# Substitutions in a nanobody directed at a redoxin domain-containing protein

The target was a redoxin domain-containing protein from *Flavobacterium profundi*.

Target sequence: MHSKMKNNFILVFLLCNFCWSQNFDEGTGLSKLNVGDTIPEFKFTNLEGHLINSTEYSGKYIYINFFATWCEPCIREMKLIEKDIWEIHKSNSNFIILSFGREDTDDDIKKFINQRKFTFPIFPDKDRTIYNLFAVSFIPRNYIINPEGIIIYSEGGFYKEEFEKMKEKLNLLLSK

Starting nanobody, numbered sequentially along the chain: EVQLVESGGGLVQAGGSLRLSCVASGIILQKHMMAWYRQPPGNERDWVATIMLEQTYYADSVKGRFTVSRDNAKNTLYLQMNSLEPEDTATYYCWDDENNIWGQGTLVTVSS

All structures and effects on binding were predicted by computation, and none was measured in an experiment.

## 1. L53V

The first substitution, L53V in CDR2, was predicted to diminish binding, so the starting design remained the baseline. Binder Leu53 had rested against target Leu30 and Phe138, both hydrophobic loop residues. With valine, the nanobody could not be placed reliably on the target. Valine is also hydrophobic, but it is shorter and branches closer to the backbone, so it may have failed to reach this patch.

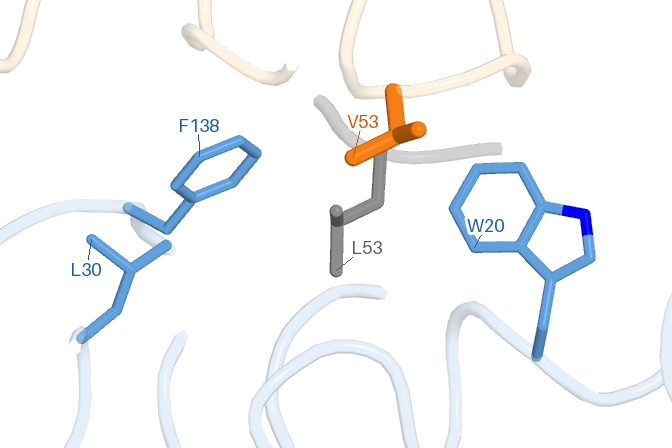
The L53V site, with the old side chain in gray, the new one in orange, and target Trp20, Leu30 and Phe138 in blue. The close-ups each come from a single predicted structure, whose polar contacts are dashed; the text counts only contacts that most of the models share.

## 2. Y57D and Y58R

Together, Y57D and Y58R in CDR2 diminished predicted binding and were not kept. Binder Tyr57 had lain against target Pro73, Gly157 and Phe158 and hydrogen-bonded to the Phe158 backbone, while the backbone of binder Tyr58 had bonded to target Arg76. The variant gave no dependable model of the complex. Aspartate probably could not replace the broad surface of an aromatic ring, and the new arginine may have been repelled by Arg76, but the two effects were not separated.

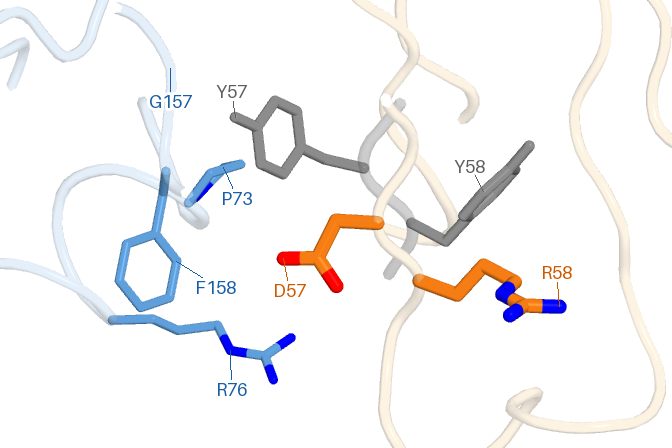
Y57D and Y58R, shown with target Pro73, Arg76, Gly157 and Phe158.

## 3. M52A

The CDR2 substitution M52A was predicted to diminish binding, leaving the baseline unchanged. Binder Met52 had made nonpolar contact with target Phe138 and Ile139, whereas the position of the alanine variant on the target was uncertain. Cutting the side chain back to a methyl group plausibly left a gap against this hydrophobic loop.

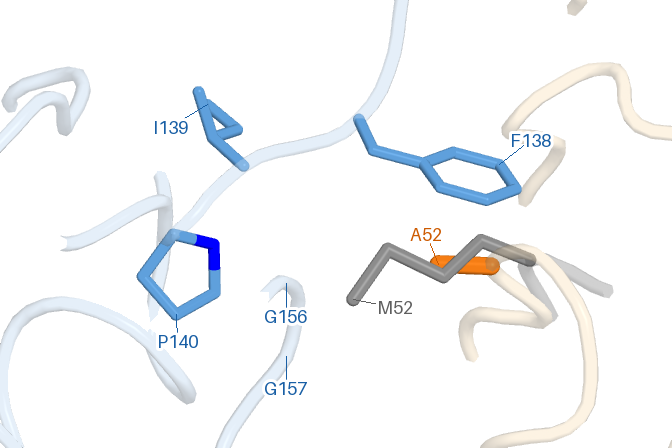
M52A laid onto the baseline pose, near target Phe138, Ile139 and Gly157.

## 4. Q30L and K31L

In CDR1, the pair Q30L and K31L was predicted to boost binding, and both leucines entered the baseline. Binder Gln30 had had no consistent partner, and its replacement grazed target Phe138. Binder Lys31 had brushed target Thr28, Leu30 and Ser137; Leu31 made similarly light contact with target Leu30, Ser137 and Phe138.

Exchanging polar and charged groups for hydrocarbon may have suited the edge of this largely nonpolar patch. The contacts were too faint to explain the gain fully, however, and neither substitution could be credited alone.

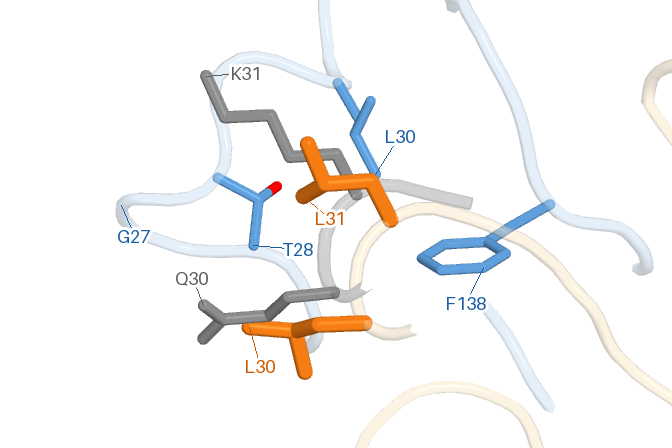
Q30L and K31L beside target Gly27, Thr28, Leu30 and Phe138.

## 5. M52E and L53Y

Combining M52E with L53Y in CDR2 was predicted to diminish binding greatly, and the pair was discarded. In the baseline, binder Met52 sat against target Phe24, Phe138 and Ile139, and binder Leu53 against target Phe24, Asp25 and Phe138. No trustworthy arrangement emerged for the variant. Burying glutamate among nonpolar residues would strip water from its charge without compensation, and tyrosine may have been too bulky for the neighbouring site. Either could have contributed.

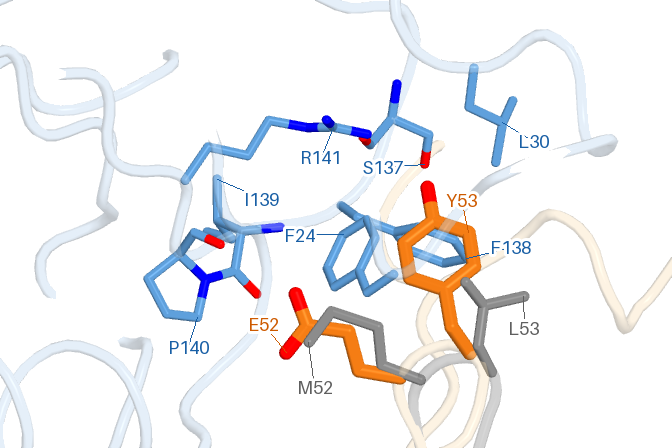
M52E and L53Y superimposed on the baseline pose, with target residues including Phe24, Phe138 and Ile139.

## 6. H32K and L53Q

Predicted binding diminished with H32K in CDR1 and L53Q in CDR2, so the baseline stood. Binder His32 had only skimmed target Phe138, and Lys32 found no stable contact. Binder Gln53 still met target Phe24 and Phe138 but lost the contact that leucine had made with Asp25.

The nanobody also shifted. Its framework residue Trp47 left target Glu72, Pro73 and Arg76 and, along with binder Thr50 and Tyr57, came against target Trp70. These new contacts apparently did not make up for those lost, although which substitution drove the movement was unresolved.

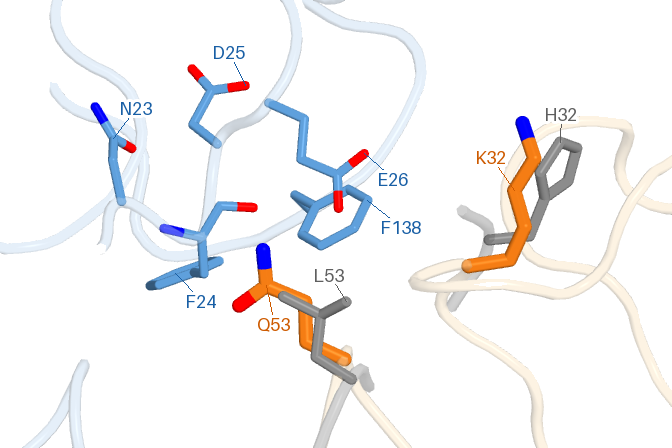
H32K and L53Q near target Phe24, Asp25 and Phe138, with the old binder laid onto the new pose.

## 7. L30I and Y58F

L30I in CDR1 and Y58F in CDR2 left predicted binding essentially unchanged and were not adopted. Binder Ile30 touched target Phe138 as lightly as leucine had, and binder Phe58 preserved the hydrogen bond to target Arg76. Because that bond came from the binder's main chain, removing the tyrosine hydroxyl would be expected to cost little.

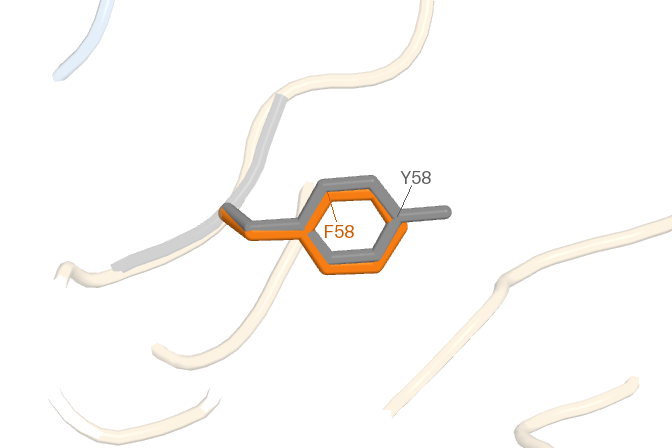
Y58F with the old binder laid onto the new pose and no target residue close enough to be drawn.

## 8. M33Q

On its own, M33Q in CDR1 was predicted to boost binding, and it was carried forward. Binder Met33 had contacted target Trp70, Phe138 and Ile139. Glutamine gave up Trp70 but stayed against Phe138 and Ile139 and added a hydrogen bond to the Ile139 backbone.

Even a hydrophobic loop presents polar main-chain groups. Glutamine, which has about the reach of methionine, probably helped by satisfying such a group while preserving much of the packing.

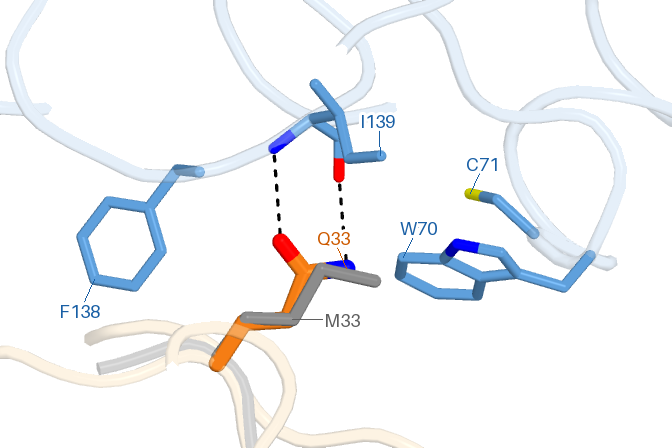
M33Q among target Trp70, Cys71, Phe138 and Ile139.

## 9. D97K

The charge reversal D97K in CDR3 sharply diminished predicted binding and was rejected. Binder Asp97 had leaned on target Trp70 and formed a salt bridge with target Arg102. Lysine retained the Trp70 contact but lost the bridge, and binder Glu98 lost its hydrogen bond to target Ser137. A long, positive side chain near Arg102 may have introduced repulsion and disturbed the adjoining part of CDR3.

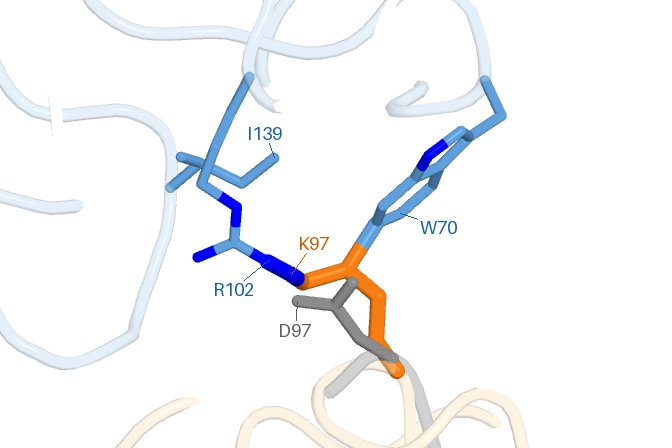
D97K with target Trp70, Arg102 and Ile139.

## 10. L31F and Q33E

This round paired L31F with Q33E in CDR1 and was predicted to diminish binding severely; neither was retained. Binder Leu31 had by now settled against target Leu30, while binder Gln33 contacted target Phe138 and Ile139 and bonded to the latter's backbone. The variant could not be positioned with confidence.

Glutamate resembles glutamine in shape but is charged and lacks the amide's hydrogen-bond donor, so it may have been a poor partner for that backbone. Crowding by the larger Phe31 was also possible.

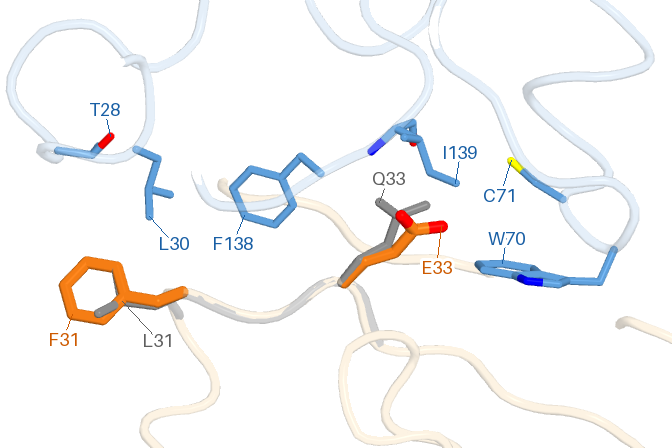
L31F and Q33E overlaid on the baseline pose, with target residues including Leu30, Trp70, Phe138 and Ile139.

## 11. M52Y

With M52Y in CDR2, binding was predicted to diminish greatly, and methionine stayed in the baseline. Binder Met52 had fitted against target Phe24, Phe138 and Gly157, but the tyrosine variant had no reliably modelled contacts. Although aromatic neighbours might seem to invite another ring, the space probably could not accommodate a wide, rigid side chain with a polar tip.

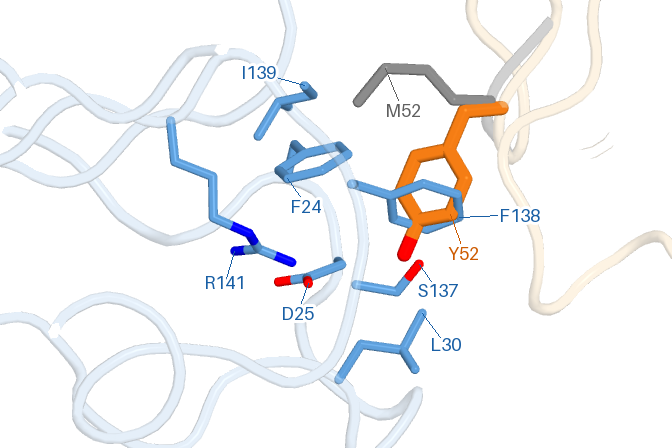
M52Y laid onto the baseline pose, near target Phe24, Phe138 and Ile139.

## 12. D97S

D97S in CDR3 was predicted to boost binding substantially, and this variant became the baseline. Binder Ser97 kept the contact with target Trp70 while giving up the aspartate's salt bridge to Arg102. Binder Glu98 exchanged its hydrogen bond to target Ser137 for one to the Phe138 backbone, and the backbone of binder Leu31 gained a bond to Ser137.

Serine and lysine both removed the salt bridge, so its loss alone could not explain round 9. A small, neutral residue may have let the surrounding loops settle more favorably. Target Arg102 also still had a partner, since binder Glu98 formed salt bridges with both it and Arg128 in this design.

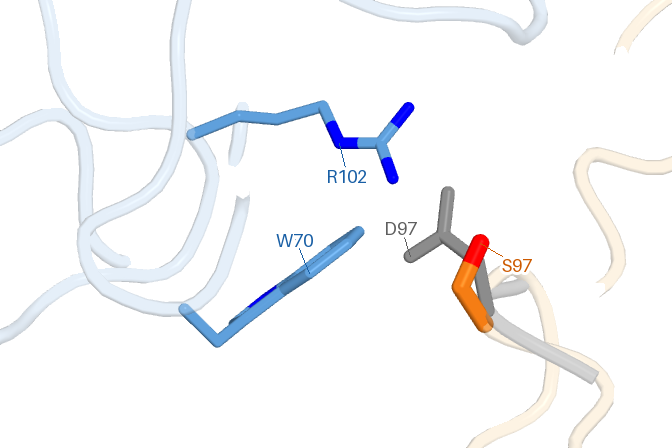
D97S beside target Trp70 and Arg102.

## 13. L31G and T50K

Introducing L31G in CDR1 with T50K in CDR2 strongly diminished predicted binding, and the baseline was kept. Binder Leu31 had contacted target Leu30 and bonded through its backbone to Ser137, whereas binder Thr50 had only just reached target Pro73. How the variant would sit was unclear. Glycine removed the nonpolar side chain and may have loosened CDR1, while lysine may have forced bulk and charge into the interface near Pro73. Their separate shares were unknown.

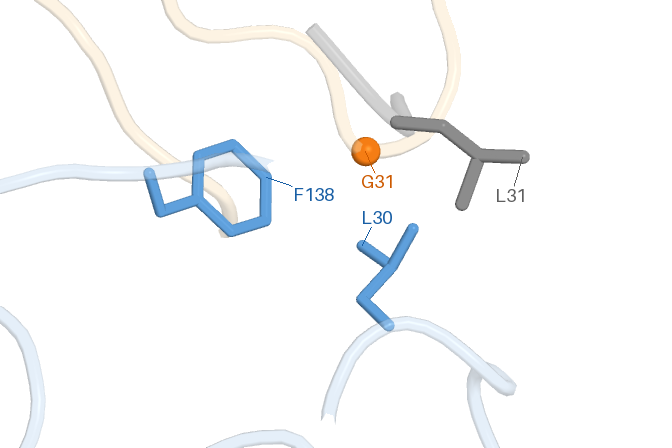
L31G superimposed on the baseline pose, with target Leu30 and Phe138.

## 14. Y58V

Y58V in CDR2 made no appreciable difference to predicted binding and was not carried forward. Binder Val58 maintained the backbone hydrogen bond to target Arg76. Elsewhere, binder Thr50 gained packing against target Pro73, and binder Glu98 lost its salt bridge to target Arg128. Together with round 7, this suggested that position 58 contributed mainly through its backbone and did not need a ring.

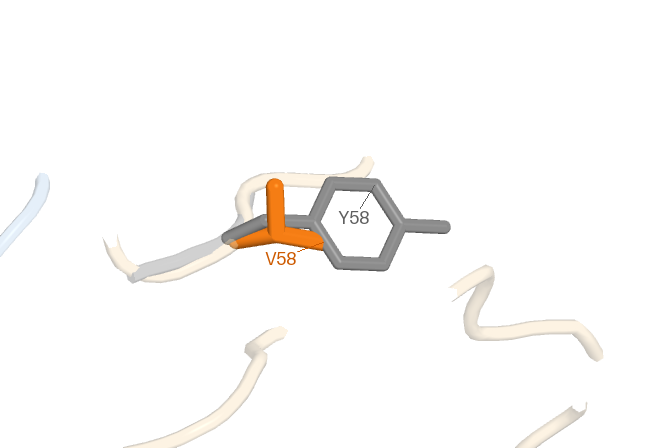
Y58V, with no target residue near enough to be shown.

## 15. M52I

Predicted binding held about level with M52I in CDR2, so the baseline was not replaced. Binder Met52 had contacted target Phe24, Phe138, Ile139 and Gly157. Isoleucine kept only the phenylalanines, while binder Thr50 came to rest against target Pro73. Set beside the alanine and tyrosine results, this suggested that a medium-sized aliphatic side chain mattered more than methionine itself.

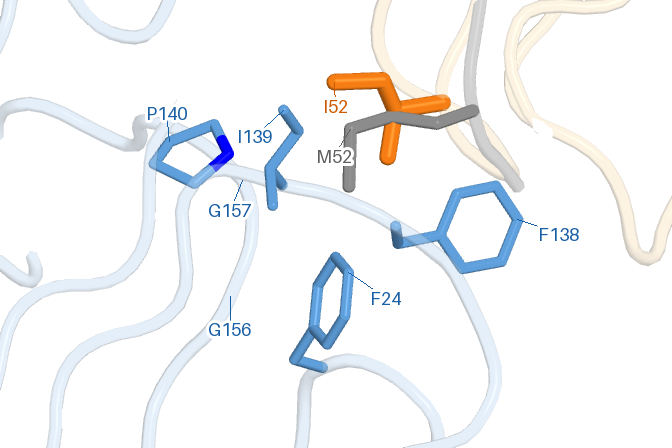
M52I with target residues including Phe24, Phe138, Ile139 and Gly157.

## The final design and what the target favors

The best design was that of round 12, which carried Q30L, K31L, M33Q and D97S. It was predicted to bind far better than the starting nanobody, and its interface was modelled with confidence.

Final sequence: EVQLVESGGGLVQAGGSLRLSCVASGIILLLHQMAWYRQPPGNERDWVATIMLEQTYYADSVKGRFTVSRDNAKNTLYLQMNSLEPEDTATYYCWDSENNIWGQGTLVTVSS

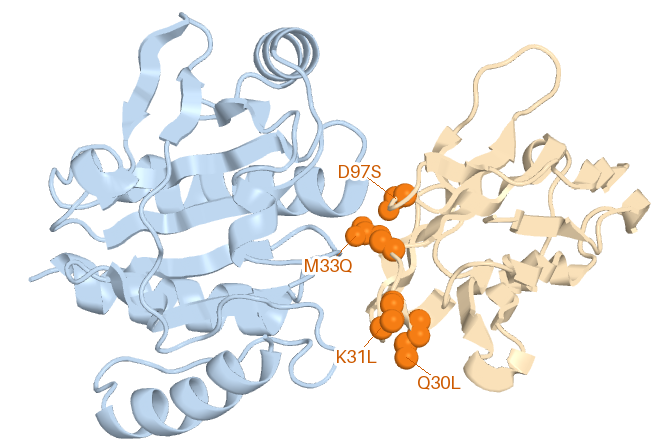
The whole final complex, with the target in pale blue, the binder in pale orange and the side chains that differ from the start as orange spheres.

The predictions favored well-fitted aliphatic side chains against target Phe24, Leu30, Phe138 and Ile139: leucine at binder positions 31 and 53, and methionine or isoleucine at 52. At binder position 33 they favored glutamine, which combined packing with a bond to the target backbone. In CDR3 they preferred a small, neutral Ser97 against target Trp70, with the acidic Glu98 engaging target Arg102 and Arg128.

The rest of the modelled interface relied on binder Trp47 against target Glu72, Pro73 and Arg76, binder Asp60 paired with Arg76, binder Trp95 on Trp70, and binder Gln55 and Tyr57 bonded to the target backbone around Phe158. Of these, only Tyr57 was varied, and never alone. Binder position 58 tolerated phenylalanine or valine, and position 30 accepted isoleucine.

The predictions argued against alanine or tyrosine at binder position 52, valine at 53 and lysine at 97. Less certainly, because the evidence came from paired substitutions, they also disfavored new charges at 32, 33, 50, 52, 57 or 58, glycine or phenylalanine at 31, and glutamine or tyrosine at 53.